Designing a minibinder against a COMM domain-containing protein

The target is a COMM domain-containing protein from Opisthokonta: MKFKFCGDLDCPDWILAEITTLSKLTSVKVKLLCSQVLNDVLGGSIDYEKVQKLTSDAKLDIGGIKASIAAISYIITSAVKYSTEEHTLSNELQQLGLPKEHSTAICKVYADNYAKLQKELNNNSLRLSYLDDLQWRLDYIISSSHLSDVSEPLLHLKMKVRHPELKIHKFSMTADKCSVILHELKEAYKVMENLK

The starting binder is: GRRSPPDDAVELIEMLQELSDDDSAIKLYVAVYDDDENGVVYVKFIFEKEVGDDVHKVILTLIYDKDNGYVIATELRFIRRRLRRRRRRR

Predicted complex (target, then binder):
């Protein structure tokens, strides 16, 4: 069964197992646990003592506590990665066997923090892809009525990116911007090459 | 000798292509974020190198206008993270 929050793929089996564990907690405790995990995803840290208290009803060992944290983290980060709407996420979690009250609790925390989550993922580049192909064209413009202030060559890029589906991105920059980027990238590359 | 801007454009493209295919200690990843609210797209080229317990990242971000496709801003960011700082469960 394919889920939108999983990128139109099957839900991982270990998530299914953790749904049962989360169902043993009250919906209030699930909301508080989700808030702890959200704080961690947004660059904070997780308070394992507080989480242990919240999960005590499920009688989990430390491995089970970590699995529950990881499951909520997966749900939240995967959902934002694929831009999953609150209602869709709630329905899909219920289809996986999570009670409605629990699903609503998780999705409320998710929806209330969606913009922050998107921003954090963008800054940390959690949606990693492969550069499959890079095609380019350099145009020299002698006279332009299309672009104010453009008097130098333009670089046009066609970038093919795979994750897991192939997507094409087209954009353009002036040759002067290329020179600045090249200089900075070369300096960064030298620093990285010298790391031992 | 001074280099012309068209030569730098070609060299930048060649560098990105070489790094995408290179079996070196530096790995290249890409992330793209569509910011529909602000009408821009972020294109991130992420270079990573593992050194001992640390991961070093250089992130080159290009920001382009969705309507006309032109790059309006660039950013270069250096990040160091320890491999054991935080791990997600598999």
């Amino acid at each position: 069964m394919k889920f939108k929050f999983c990128g139109d793929l099957d839900c991982p089996d270990w998530i299914l197992a953790e749904i049962t564990t989360l169902s043993k907690l009250t919906s209030v405790k699930v909301k508080l646990l989700c808030s702890q995990v959200l704080n961690d995803v947004l660059g904070g840290s997780i308070d394992y003592e507080k989480v242990q208290k919240l999960t005590s009803d499920a009688k989990l060992d430390i491995g089970g506590i970590k699995a529950s944290i990881a499951a909520i983290s997966y749900i939240i980060t995967s959902a934002v990665k694929y831009s999953t709407e609150e209602h869709t996420l709630s329905n899909e979690l219920q289809q996986l066997g999570l009670p409605k009250e629990h699903s609503t609790a998780i999705c409320k925390v998710y929806a209330d923090n969606y913009a922050k989550l998107q921003k954090e993922l963008n800054n940390n580049s959690l949606r990693l892809s492969y550069l499959d192909d890079l095609q380019w064209r350099l145009d020299y413009i002698i006279s332009s009525s299309h672009l104010s202030d453009v008097s130098e060559p333009l670089l046009h890029l066609k970038m093919k990116v795979r994750h897991p589906e192939l997507k094409i991105h087209k954009f353009s920059m002036t040759a002067d911007k290329c020179s600045v980027i090249l200089h900075e990238l070369k300096e960064a590359y030298k620093v990285m090459e010298n790391l031992k | 000798g001074r280099r012309s801007p068209p030569d730098d454009a070609v060299e930048l493209i060649e560098m990105l292509q070489e790094l995408s295919d290179d079996d070196s200690a530096i790995k290249l990843y890409v992330a793209v974020y569509d910011d529909d609210e602000n009408g821009v797209v972020y294109v991130k080229f992420i270079f990573e190198k593992e050194v001992g317990d640390d991961v070093h990242k250089v992130i080159l971000t290009l920001i382009y206008d969705k309507d006309n496709g032109y790059v309006i801003a660039t950013e270069l960011r250096f990040i160091r993270r320890r491999l054991r700082r935080r791990r997600r469960r598999r």

Every structure and every effect on binding described here is a computed prediction, not a measurement.

Problem: What is the verdict on mutating the binder from L to I at position 12, I to M at 13, F to Y at 45 and Y to H at 70?

Solution: Detrimental, by prediction, so the starting design stays. The binder shifts: its helix residue 12 loses target C178 and I181, residue 13 loses target L155 and L157, and loop residue 70 only grazes its former partners. Poorer packing may be responsible, but no single mutation can be blamed.

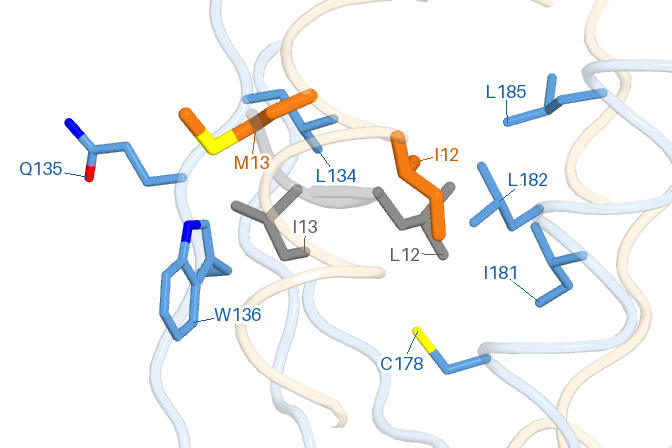
L to I at position 12 and I to M at 13, with old side chains gray, new ones orange, and target residues including W136 and L182 blue. Throughout, dashed lines are the polar contacts of just the one model drawn; the text goes by what most predictions agree on, which may be fewer bonds.

Problem: Would a variant with L to E at position 12, Y to H at 33, E to F at 48 and R to M at 77 bind more weakly than the starting design, or more strongly?

Solution: Far more weakly, the prediction says, and no reliable bound arrangement emerges. Of these binder residues, only L12 makes substantial contact beforehand, with target C178, I181 and L182. Burying a charge in that hydrophobic patch is the likeliest cause.

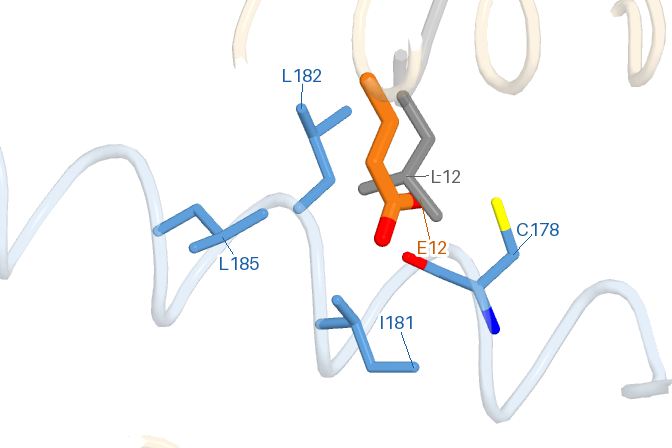
L to E at position 12, with target C178, I181, L182 and L185.

Problem: Is S to N at position 20 an improvement or a regression?

Solution: A predicted improvement, and it becomes the best design so far. The serine on the binder's helix hardly reaches target L131, whereas asparagine rests against it and hydrogen-bonds to its backbone. The longer polar side chain probably explains the gain, although the binder also shifts.

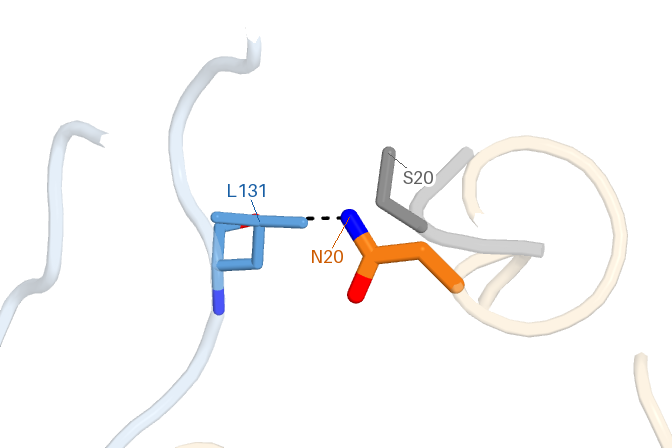
S to N at position 20, with target L131.

Problem: What is the verdict on L to I at position 19 with L to Y at 62?

Solution: Strongly detrimental, as computed. Binder residue 19 loses target L185, and strand residue 62 loses target F171. A bulky, more polar tyrosine may fit this hydrophobic site badly, though neither mutation is tested alone.

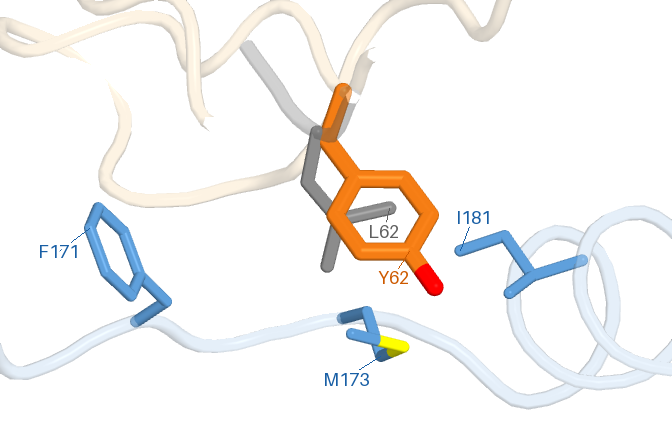
L to Y at position 62, with target F171, M173 and I181.

Problem: Would Q to P at position 17 with A to I at 31 weaken binding or strengthen it?

Solution: Probably neither; predicted binding is roughly equal, and the pair is dropped. Proline, usually awkward in a helix, meets target W136, while binder residue 31 trades target L126 for glancing contacts. Gains and losses may cancel.

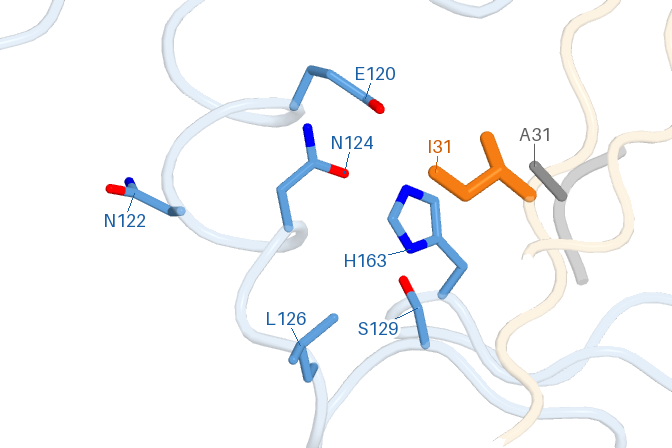
A to I at position 31, with target E120, N124, L126, S129 and H163.

Problem: Is a variant with D to Y at position 8, L to K at 19, H to F at 56 and R to H at 84 an improvement or a regression?

Solution: Neither; it is modelled on par and is not kept. Binder residue 8 swaps its hydrogen bond with target S179 for one with the backbone of A175, while residue 19 lets go of target L185 and Y189. The tyrosine's new contacts may offset that loss.

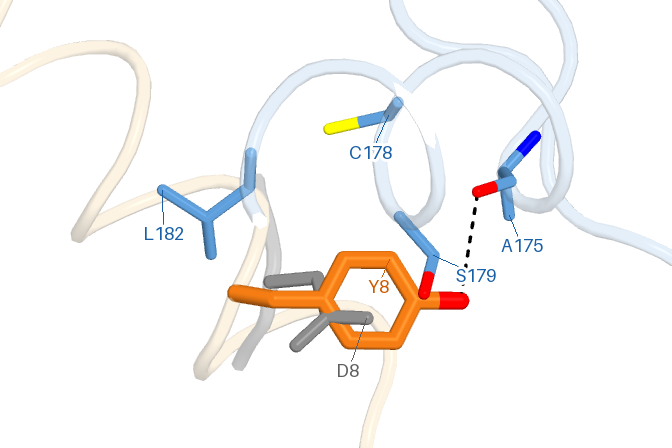
D to Y at position 8 near target A175 and S179, with the old binder overlaid on the new pose.

Problem: What is the verdict on V to A at position 58?

Solution: Neutral in the prediction, so valine stays. Alanine on this binder strand still reaches target A188 and M192, suggesting that valine's extra bulk adds little.

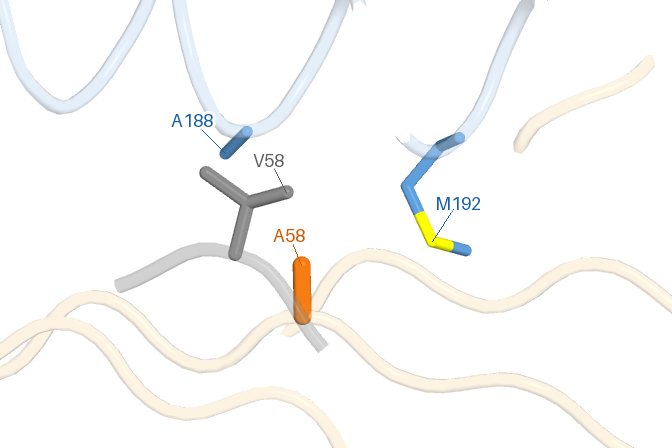
V to A at position 58, with target A188 and M192.

Problem: Would I to A at position 13, L to I at 16, K to Y at 57 and T to S at 74 make binding weaker or stronger?

Solution: Stronger, by prediction, and all four are carried forward. Binder residues 13 and 16 touch less of the target, but the binder resettles and its L12 gains target M173 and C178. Replacing K57 removes a positive charge near target R127, and binder S74 keeps the hydrogen bond to target E184. Better seating or relieved repulsion could each contribute.

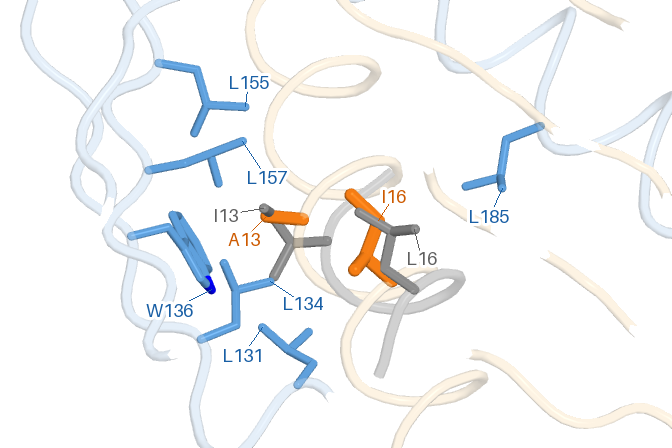
I to A at position 13 and L to I at 16 near target L134 and W136, with the old binder overlaid on the new pose.

Problem: Is M to L at position 15 an improvement or a regression over the best design so far?

Solution: Neither; it is predicted to perform on par, and methionine stays. Leucine keeps target L185 but loses K186 and Y189. A new hydrogen bond from binder D22 to target Y189 may compensate.

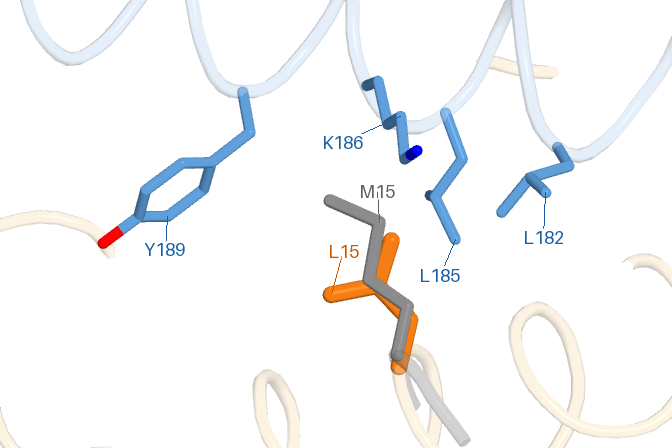
M to L at position 15, with target L185, K186 and Y189.

Problem: What is the verdict on D to L at position 8?

Solution: Detrimental, as modelled. The binder's aspartate hydrogen-bonds to target S179, which a leucine side chain cannot do. Leucine only skims the surface, and binder P6 slips away from target Y140 and P153, suggesting that the polar contact steadies this end of the helix.

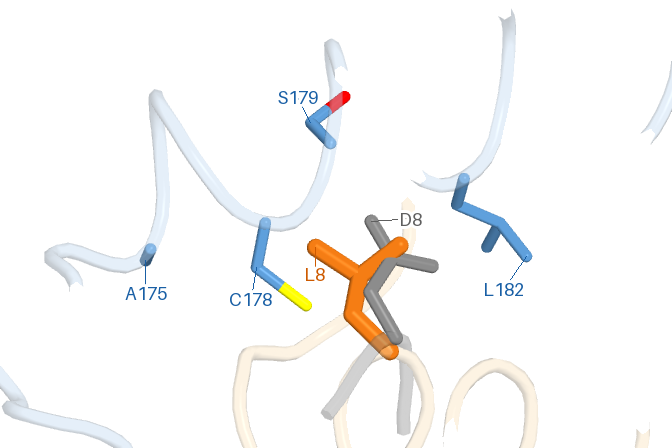
D to L at position 8 near target S179 and L182, with the old binder overlaid on the new pose.

Problem: Would Q to L at position 17 with L to M at 60 give weaker binding or stronger?

Solution: Weaker binding is expected. Binder residue 17 gives up hydrogen bonds to target W136 and the L134 backbone, while residue 60 exchanges target E184 for I181. Either the lost polar contacts or the altered strand packing could account for it.

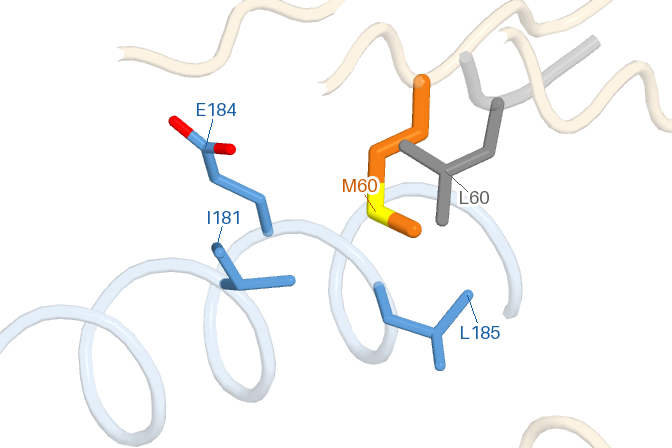
L to M at position 60, with target I181, E184 and L185.

Problem: Is I to M at position 26 an improvement or a regression?

Solution: Neither, by computation, so isoleucine stays. This binder loop residue loses target E193 but still lies against Y189 and M192, which apparently accept either hydrophobic side chain.

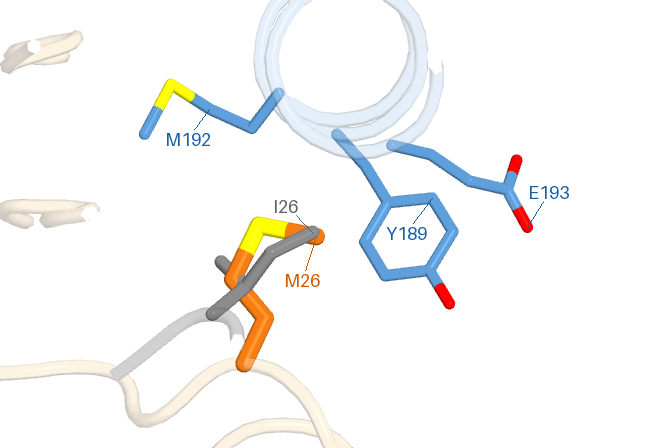
I to M at position 26 near target Y189, M192 and E193, with the old binder overlaid on the new pose.

Problem: What is the verdict on D to N at position 8, V to I at 30, E to M at 75 and F to L at 78?

Solution: Predicted to be detrimental. Binder N8 still hydrogen-bonds to target S179, and binder I30 keeps its backbone pairing with target S129, but the smaller residue 78 scarcely reaches target V191. With so much preserved, the contacts leave the cause unclear.

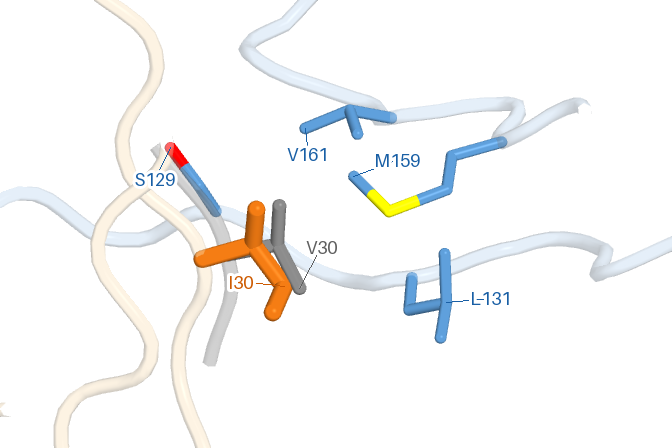
V to I at position 30, with target S129, L131, M159 and V161.

Problem: Would E to A at position 37 with F to L at 47 weaken binding or strengthen it?

Solution: Strengthen it, according to the prediction, and both are kept. Binder residue 37 has no lasting target contact in either form, while residue 47 keeps target A188 and M192 and loses L185. Binder Q17 also loses its hydrogen bonds, so these seem dispensable. Leucine may fit more comfortably than phenylalanine, but the contacts do not clearly explain the gain.

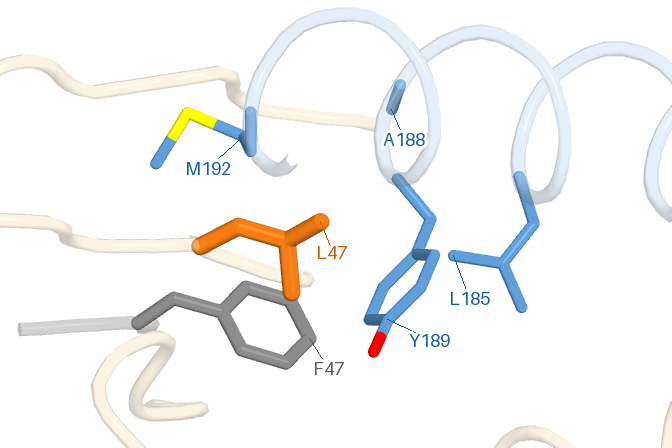
F to L at position 47, with target L185, A188, Y189 and M192.

Problem: Is a variant with I to F at position 26, V to T at 51, Y to G at 64 and V to K at 71 an improvement or a regression?

Solution: A predicted regression. Binder residue 26 keeps its partners, but 51 loses target L195, and 64 and 71 both leave target F171. The backbone hydrogen bonds from binder residues 69 and 71 to target S172 also vanish. Releasing this target strand plausibly does the most harm.

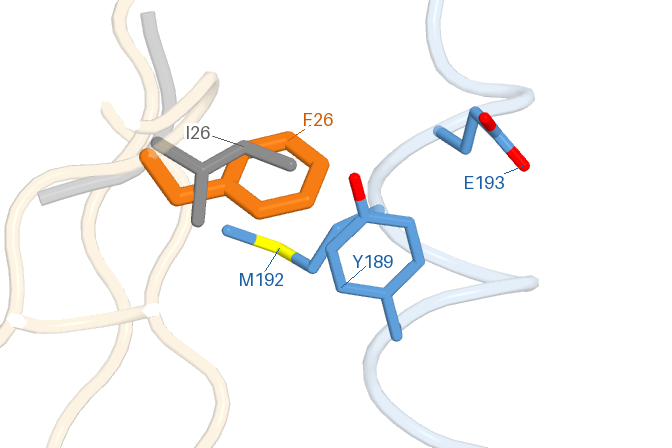
I to F at position 26 near target Y189, M192 and E193, with the old binder overlaid on the new pose.

Problem: What is the verdict on combining D to L at position 8 with M to L at 15?

Solution: Detrimental, in the prediction. Binder residue 8 loses its hydrogen bond to target S179, and residue 15 loses target Y189. The earlier single mutations point to position 8 as the probable cause.

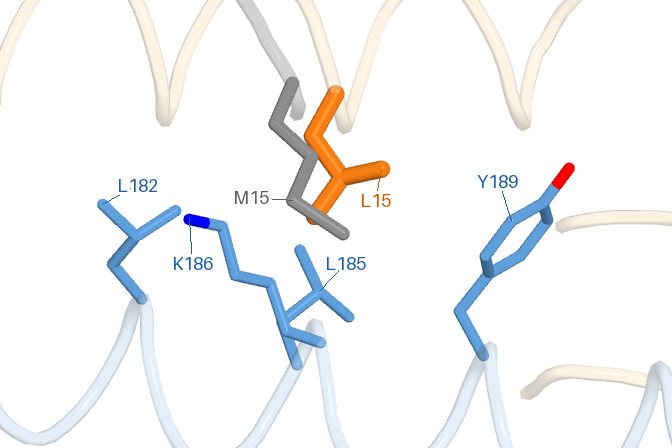
M to L at position 15, with target L182, L185, K186 and Y189.

The best design overall carries I to A at position 13, L to I at 16, S to N at 20, E to A at 37, F to L at 47, K to Y at 57 and T to S at 74. It is predicted to bind far better than the start, through a confidently modelled interface.

Its sequence is: GRRSPPDDAVELAEMIQELNDDDSAIKLYVAVYDDDANGVVYVKFILEKEVGDDVHYVILTLIYDKDNGYVIASELRFIRRRLRRRRRRR

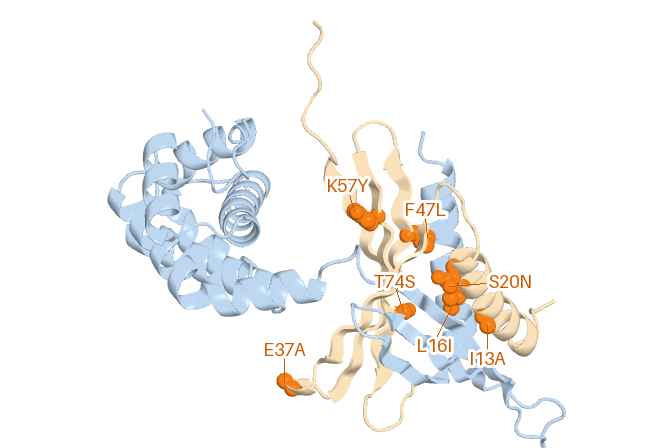
The final complex, with the target pale blue, the binder pale orange and the mutated side chains as orange spheres.

Against this target, the predictions favor a broad hydrophobic face. Binder L12 sits against target C178, I181 and L182, while binder L62, Y64 and V71 gather around target F171. Binder positions 26, 47 and 58 cover target M192 with nonpolar side chains, and extra bulk there is not clearly rewarded. Polar contacts complete the interface: asparagine at 20 for the backbone of target L131, a hydrogen-bonding side chain such as aspartate at 8 near target S179, and backbone pairing with target S129 and S172.

The predictions disfavor leucine at binder position 8. Less certainly, because these were changed in groups, they also argue against a charge at 12 or 71, tyrosine at 62, glycine at 64 and a positive side chain near target R127.